# Mutations in a nanobody modelled against a Cav p 2.0101-like lipocalin

The target is a Cav p 2.0101-like lipocalin from Muridae.

Target sequence: MEALWLALVFTWICSRSGSNGQLNVTQISGDWHTIAIAATEIDVITDDGLLKLFFRHLECSKQCKEIILTFYGEVDEECEKFEVKAQNRYLDWFTFTYSGDRYFKIKYVSSASMIIFGYYLKDELYSKYVFILLGKGNSVSEADQQKFTDAYNSIGMSKENVRYLLDKDICPK

Starting nanobody, numbered sequentially along its chain: QVQLQESGGGLVQAGGSLRLSCAASGSSLIPELMGWYRQAPGKQREFVAISLGDDIKYAGSVKGRFTISRDNAKNTVYLQMNSLEPEDTAVYYCNVVYDDKVYWGQGTQVTVSA

The predicted pose of the binder on its target:
Amino acid sequence: MEALWLALVFTWICSRSGSNGQLNVTQISGDWHTIAIAATEIDVITDDGLLKLFFRHLECSKQCKEIILTFYGEVDEECEKFEVKAQNRYLDWFTFTYSGDRYFKIKYVSSASMIIFGYYLKDELYSKYVFILLGKGNSVSEADQQKFTDAYNSIGMSKENVRYLLDKDICPK
Amino acid sequence: QVQLQESGGGLVQAGGSLRLSCAASGSSLIPELMGWYRQAPGKQREFVAISLGDDIKYAGSVKGRFTISRDNAKNTVYLQMNSLEPEDTAVYYCNVVYDDKVYWGQGTQVTVSA
């Protein structure tokens, strides 16, 4: 009797959180590819930029309290694969270690696209913000492209802060 | 709708202490990411301290001397600055991220005299 009541209350709370379009475990897990990245400092996403990341897979575990991120970084036209565990730390924010501590949240996710908002922190550097547009295919809809544009515009970025990376992705599939 | 009000700056002798406050107002919202940055004349703004809940980071130059804390009931972030040095002279800015929006305060001047 009490277990059934607790299950009903728990389901109601979880459904409310999911209905806000935030975290949906079945939509987050899967294969994802980097379409575009917007950054306050463009050098972190150009050439051998630290945040020029080519995503491949996201996998939720522990009801998305943990997300395993699979991506490639590129240095001197060579790809290195990374698998890192991101942990939910506070509210809907995650942190993981990749050349220092990285902070992110999933701003938007659907069956076709995902937008990640990141806060890059490096010792002695002024705040760096990034938005990453992930897709299931080689492109995203005009509506999802507009969501990405609205996201980076909202903090003062412009198209000069954006790089489209699909044609730059030389890393293994 | 979030507004930040900084206070607690001023003039202090080397070796002294100051406590900065950053009060967030608007609604009963809880800021997600809160931090302190500073900018000395002719230099770029640099990271001082950041809080994501209980996850706290400091710049190497202030570690052990500065302490960030927060009071969620008052929606306020603090920076306790001890053992101040002339090199700490700067405008100190509060920064808050809420609902993927970034808010900055107007800054408060800290001046450390020899």

No binder here has been made or assayed; all structures and binding effects are predictions.

## Trial 1: I to V at position 50, V to I at position 102

With V50 and I102, the binder is likely on par with the incumbent, here the starting design. Position 50 in CDR2 still rests on target Y119, and position 102 in CDR3 on target Y129 and I155. Both mutations preserve branched, nonpolar chemistry, which may explain the tie. Neither is kept.

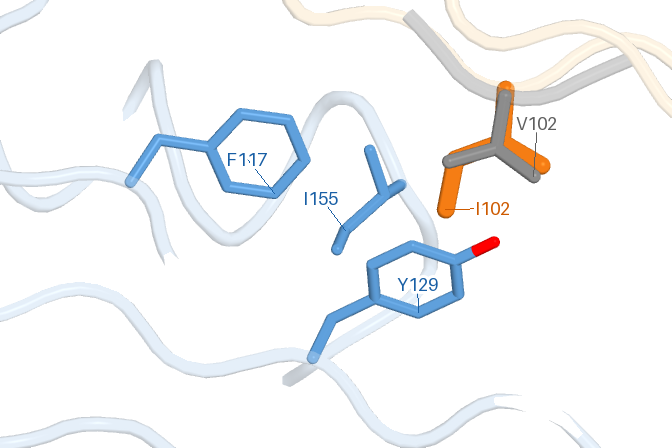
V to I at position 102 (old side chain gray, new orange), with target F117, Y129 and I155 in blue. Dashes in these pictures mark polar contacts in a single prediction; a bond that most other predictions lack is treated as absent in the text.

## Trial 2: I to E at position 30, D to P at position 100

Carrying E30 and P100, the binder is predicted to bind worse than the incumbent. E30 in CDR1 gains a hydrogen bond to target Y90, but proline in CDR3 gives up the salt bridge to target K107 and only grazes the surface. Binder D99 picks up salt bridges to target K105 and K107, apparently without compensating. The pair is dropped.

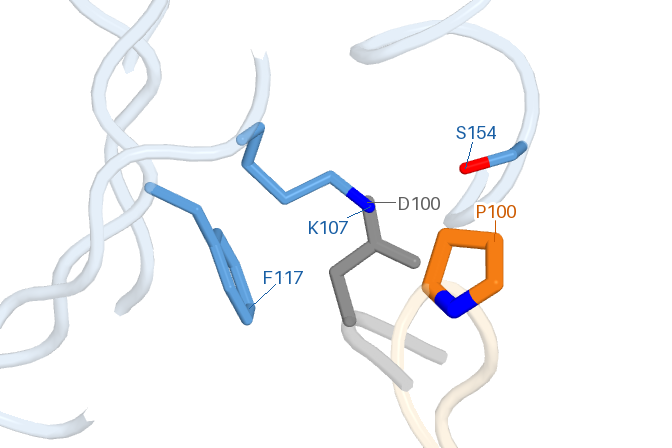
D to P at position 100, with target K107, F117 and S154.

## Trial 3: P to L at position 31, D to I at position 100

Set against the incumbent, the L31/I100 variant shows superior predicted binding and replaces it. L31, like the proline, merely brushes target Y90. I100 trades a salt bridge for packing against target K107, F117, F131 and A151, while binder D99 takes over the pairing with K107. Covering this largely nonpolar patch plausibly helps, although the trial does not separate the mutations.

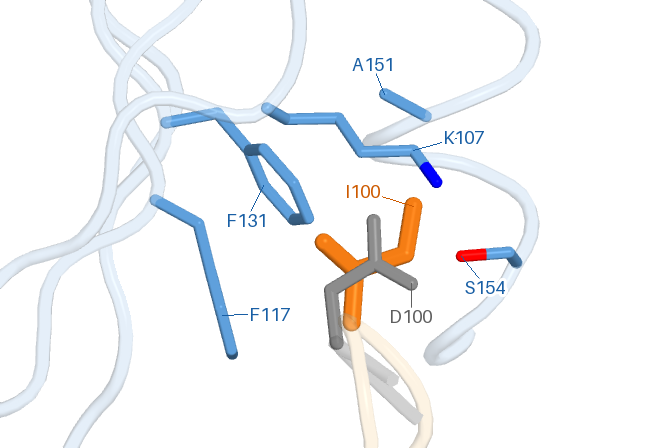
D to I at position 100, with target K107, F117, F131 and A151.

## Trial 4: G to Y at position 53, I to D at position 100

Y53 with D100 likely makes a far poorer binder than the incumbent. The tyrosine in CDR2 leans on target Y90, which glycine scarcely reached. D100 forms salt bridges with target K105 and K107 but abandons F117, F131 and A151, and binder D99 loses bonds to both lysines. Either mutation could be costly, and both are discarded.

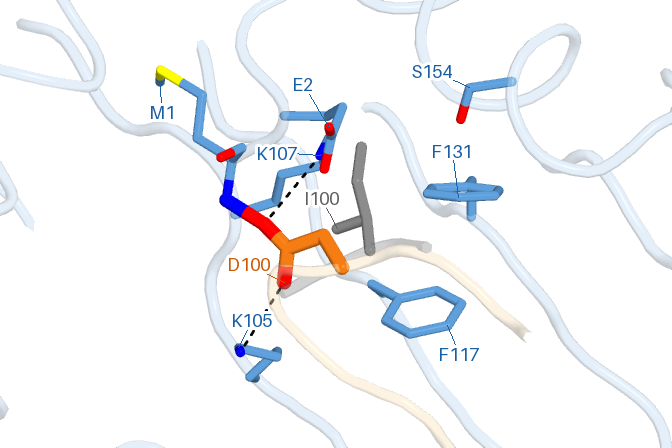
I to D at position 100, with target K105, K107, F117 and F131.

## Trial 5: G to L at position 53, I to V at position 100, V to I at position 102

Carrying L53, V100 and I102, the binder is expected to bind worse than the incumbent. L53 adds contact with target Y90, and I102 keeps the partners valine had. The shorter V100 retains target F117 and F131 but misses A151, and binder D99 loses its salt bridge to target K107. The cause cannot be assigned to one mutation, and none is kept.

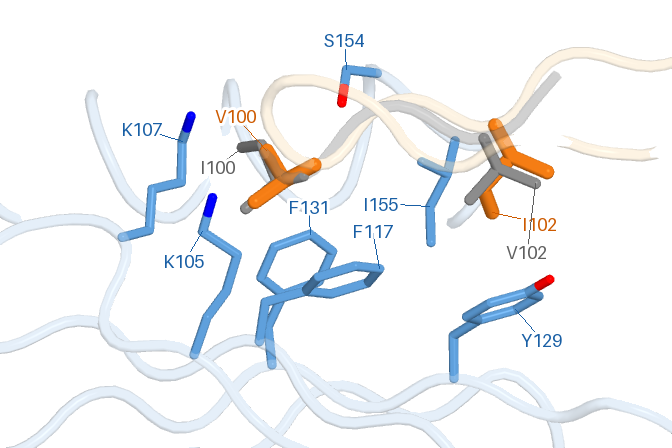
I to V at position 100 and V to I at position 102, with target F117, Y129, F131 and I155.

## Trial 6: V to T at position 102

The T102 variant is compared with the incumbent, and its modelled binding is far inferior. Threonine stays on target Y129 but loses I155, and the backbone hydrogen bond between binder D99 and target K105 disappears. Since threonine is about the size of valine, its hydroxyl is probably ill suited to this nonpolar site. Valine stays.

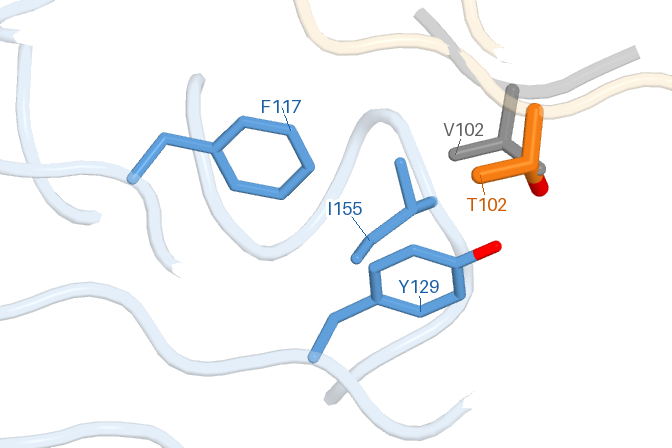
V to T at position 102, with target F117, Y129 and I155.

## Trial 7: L to W at position 31, E to M at position 32

W31 and M32 in CDR1 likely give a much poorer binder than the incumbent. Tryptophan gains contact with target L91. Methionine, however, forfeits the glutamate's salt bridge to target K105 and its hydrogen bond and packing with W93. Those interactions may outweigh the glutamate's closeness to the like-charged target D92, though the bulky tryptophan could also be responsible. Both mutations are dropped.

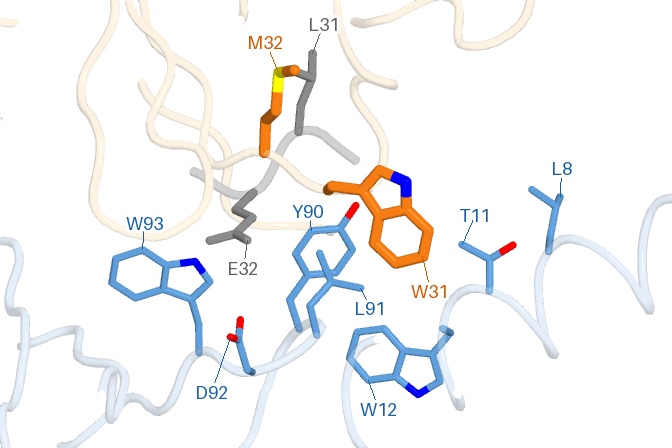
L to W at position 31 and E to M at position 32, with target Y90, L91, D92 and W93.

## Trial 8: D to G at position 55

Carrying G55, the binder is predicted to bind better than the incumbent and takes its place. The aspartate in CDR2 only skimmed target R89, T95 and Y103, and glycine makes no lasting contact. Nearby, binder K57 gains a salt bridge to target E124 and packing on L121. The benefit may be indirect, from a freer loop or the removal of a poorly paired charge.

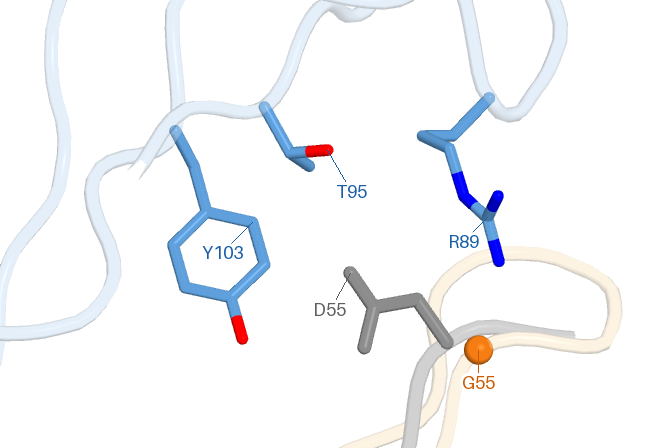
D to G at position 55, with target R89, T95 and Y103.

## Trial 9: V to S at position 97

Set against the incumbent, the S97 variant is indistinguishable in predicted binding. Serine in CDR3 largely loses valine's packing on target W93 and F117. Binder L33 gains contact with W93 and binder N95 a hydrogen bond to target Y129, but other contacts vanish, so the tie has no clear explanation. Valine is retained.

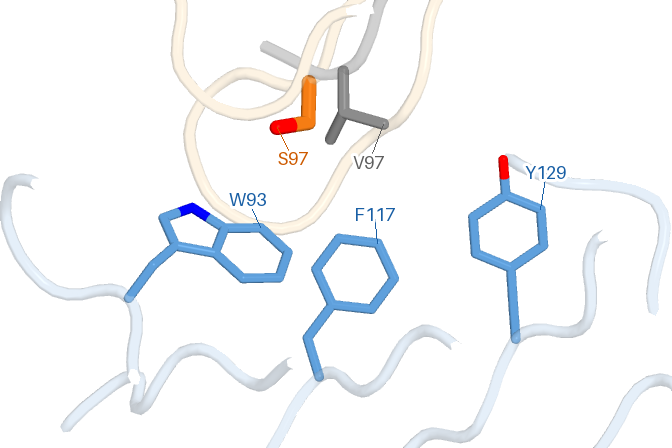
V to S at position 97, with target W93, F117 and Y129.

## Trial 10: I to L at position 50, I to L at position 56, V to I at position 97

L50, L56 and I97 together likely make a better binder than the incumbent, and all are carried forward. Position 50 keeps target Y103 and Y119, while position 56 stays off the target. I97 holds target W93 and F117 and extends to Y119, and binder L33 gains target Y103. Fuller packing over these aromatic rings is a plausible cause, though no mutation is isolated.

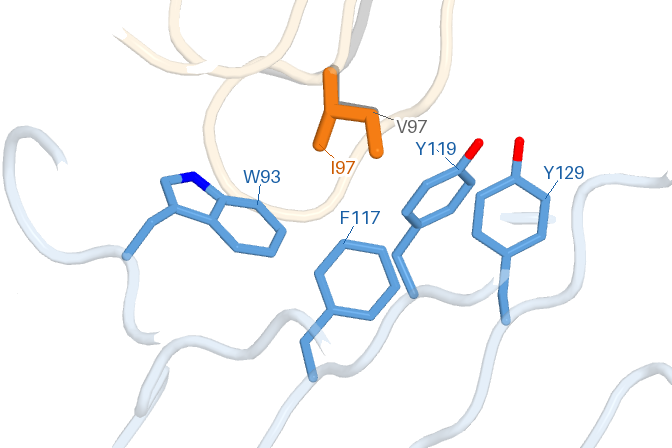
V to I at position 97, with target W93, F117 and Y119.

## Trial 11: G to K at position 53

Carrying K53, the binder is expected to bind worse than the incumbent. Lysine lies against target Y90, as tyrosine and leucine did in variants that also lost ground. The added contact does not explain the decline; the loop may need glycine's flexibility or small size. Glycine stays.

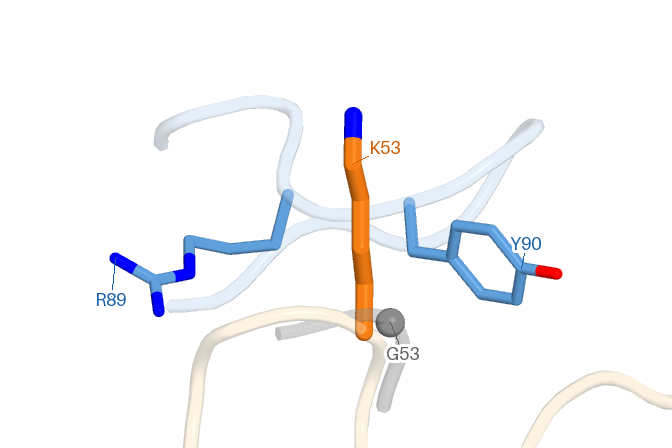
G to K at position 53, with target R89 and Y90.

## Trial 12: L to I at position 50, I to V at position 97

The I50/V97 variant is compared with the incumbent, and its computed binding is inferior. V97 falls short of target Y119, and binder L33 loses target Y103, while position 50 keeps its partners. Because L56 remains, this suggests that the gain in trial 10 comes from position 50, position 97 or both. The reversion is rejected.

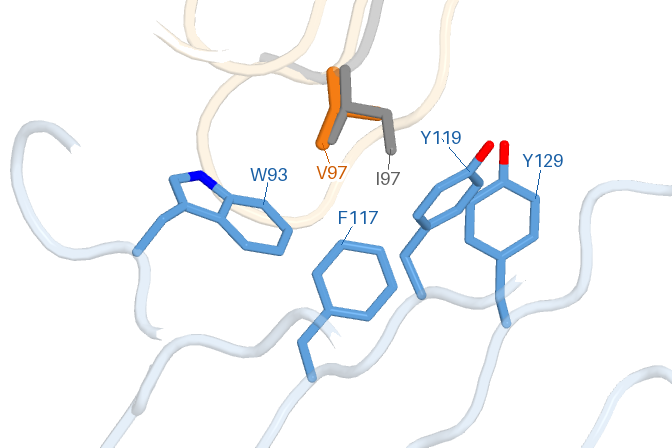
I to V at position 97, with target W93, F117 and Y119.

## Trial 13: K to Y at position 57, I to T at position 100

With Y57 and T100, the binder is likely far poorer than the incumbent. Y57 hydrogen-bonds to target Y103 but surrenders the salt bridges to D101 and E124. T100 hydrogen-bonds to target K107 but no longer covers F131 or A151. The new bonds seem a poor exchange for charge pairing and nonpolar burial, and neither mutation is kept.

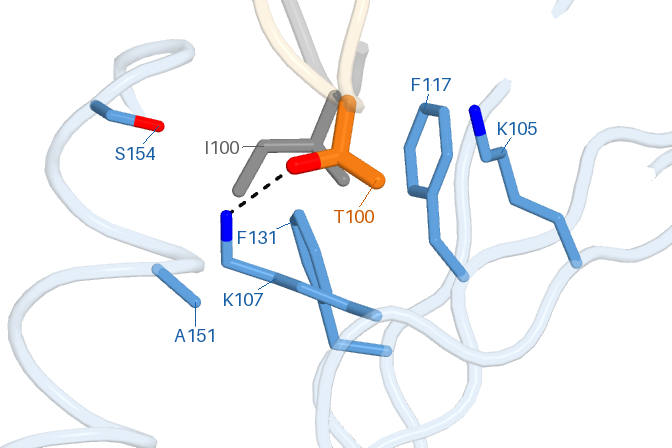
I to T at position 100, with target K107, F117, F131 and A151.

## Trial 14: I to L at position 30, Y to F at position 98

Carrying L30 and F98, the binder is predicted to bind like the incumbent, which stays. Both positions lose their packing on target W12, and position 30 loosens from target L91. Binder D99 regains a salt bridge to target K105. Either that compensates or the lost contacts contribute little.

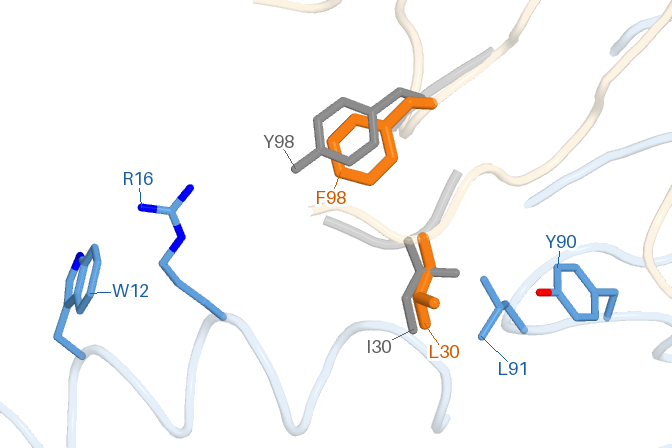
I to L at position 30 and Y to F at position 98, with target W12 and L91.

## Trial 15: L to I at position 29

Set against the incumbent, the I29 variant shows equivalent modelled binding and is not adopted. Leucine in CDR1 only brushes target W12, and isoleucine has no steady partner, suggesting that this position is peripheral.

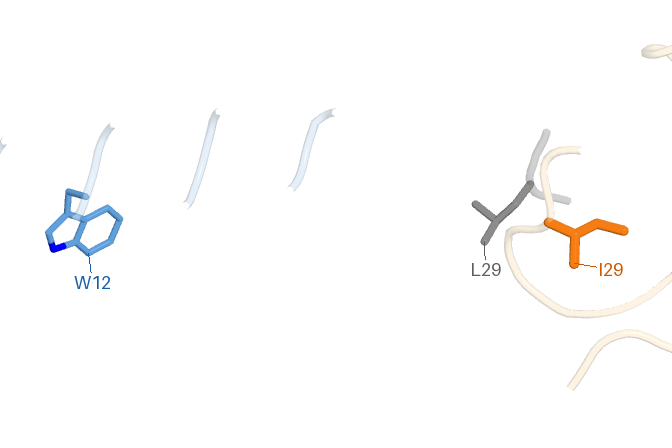
L to I at position 29, with target W12.

## Trial 16: D to Y at position 99, I to L at position 100, V to I at position 102

Y99, L100 and I102 likely give a poorer binder than the incumbent. Y99 keeps the backbone hydrogen bond to target K105 but cannot form the salt bridge to K107. L100 misses target F131 and A151, perhaps because it branches differently. I102 reaches target I155, which the incumbent's valine no longer does, apparently without offsetting these losses. All three are dropped.

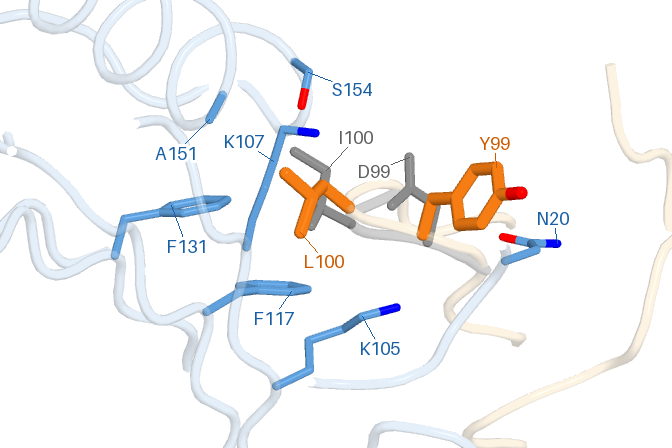
D to Y at position 99 and I to L at position 100, with target K105, K107, F131 and A151.

## Trial 17: I to D at position 100

Carrying D100 as its only change, the binder is predicted to bind worse than the incumbent. Aspartate again pairs with target K105 and K107 at the expense of F117, F131, A151 and the bonds made by binder D99. This isolates a preference for isoleucine, probably because it covers the nonpolar patch while leaving the lysines to its neighbor. Isoleucine stays.

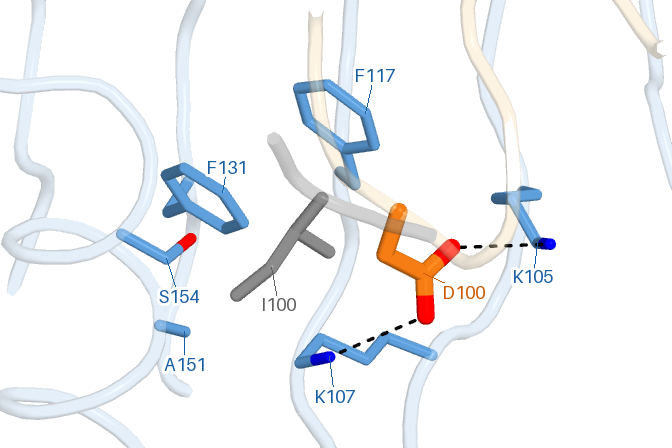
I to D at position 100, with target K105, K107, F117 and F131.

## Trial 18: L to F at position 31, I to V at position 97, Y to R at position 98

The F31/V97/R98 variant is compared with the incumbent, and its predicted binding is far inferior. F31 hardly reaches target Y90, V97 loses target Y119, and R98 leaves target W12. Binder N72 also loses a hydrogen bond to target Y90. These changes do not clearly account for so large a drop, and the mutations are discarded.

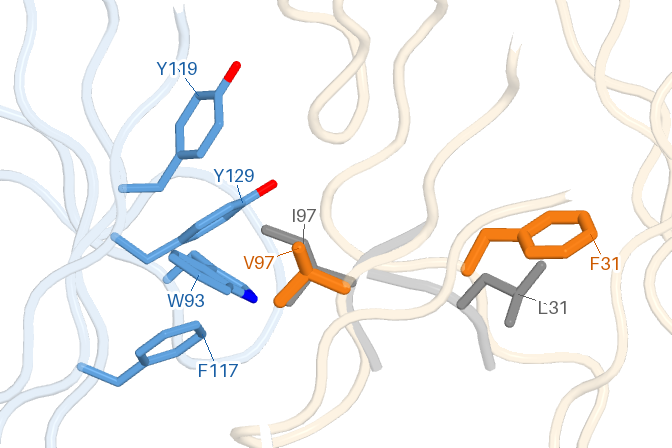
I to V at position 97 and L to F at position 31, with target W93, F117 and Y119.

## Final design and target preferences

The best design comes from trial 10 and differs from the start by L31, L50, G55, L56, I97 and I100. It is predicted to bind far better than the start, with a confidently modelled interface.

Final sequence: QVQLQESGGGLVQAGGSLRLSCAASGSSLILELMGWYRQAPGKQREFVALSLGDGLKYAGSVKGRFTISRDNAKNTVYLQMNSLEPEDTAVYYCNVIYDIKVYWGQGTQVTVSA

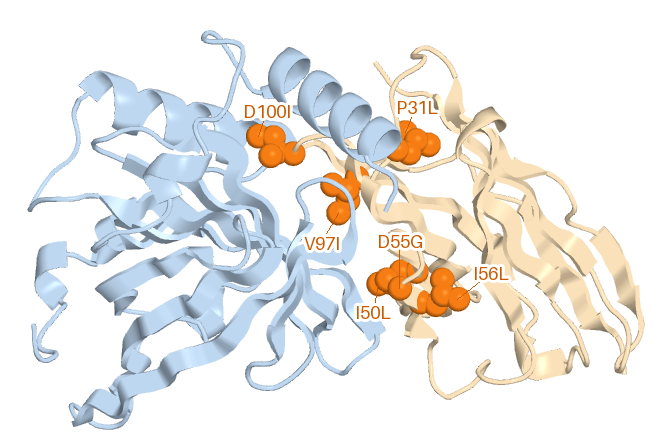
The final complex, with the target pale blue, the binder pale orange and mutated side chains as orange spheres.

The predictions favor aliphatic side chains over the target's aromatic strands. Binder I100 covers target F117, F131 and A151, and binder V102 sits on target Y129. Binder L33, L50, L52 and I97 together cover target W93, Y103, F117 and Y119, with L50 and I97 supported as a pair. In the framework, binder Y37 hydrogen-bonds to target Y119 and S127, and binder F47 meets target L121 and L125, though neither is varied.

The favored designs keep charged partners around this core: binder E32 for target K105, binder D99 for target K107, and binder K57 for target D101 and E124. Each is replaced only alongside other mutations, so its individual value remains an inference.

The predictions also favor glycine at binder positions 53 and 55. They argue against aspartate at 100, even with its salt bridges, against threonine at 102 and, less certainly, against large aromatics at 31.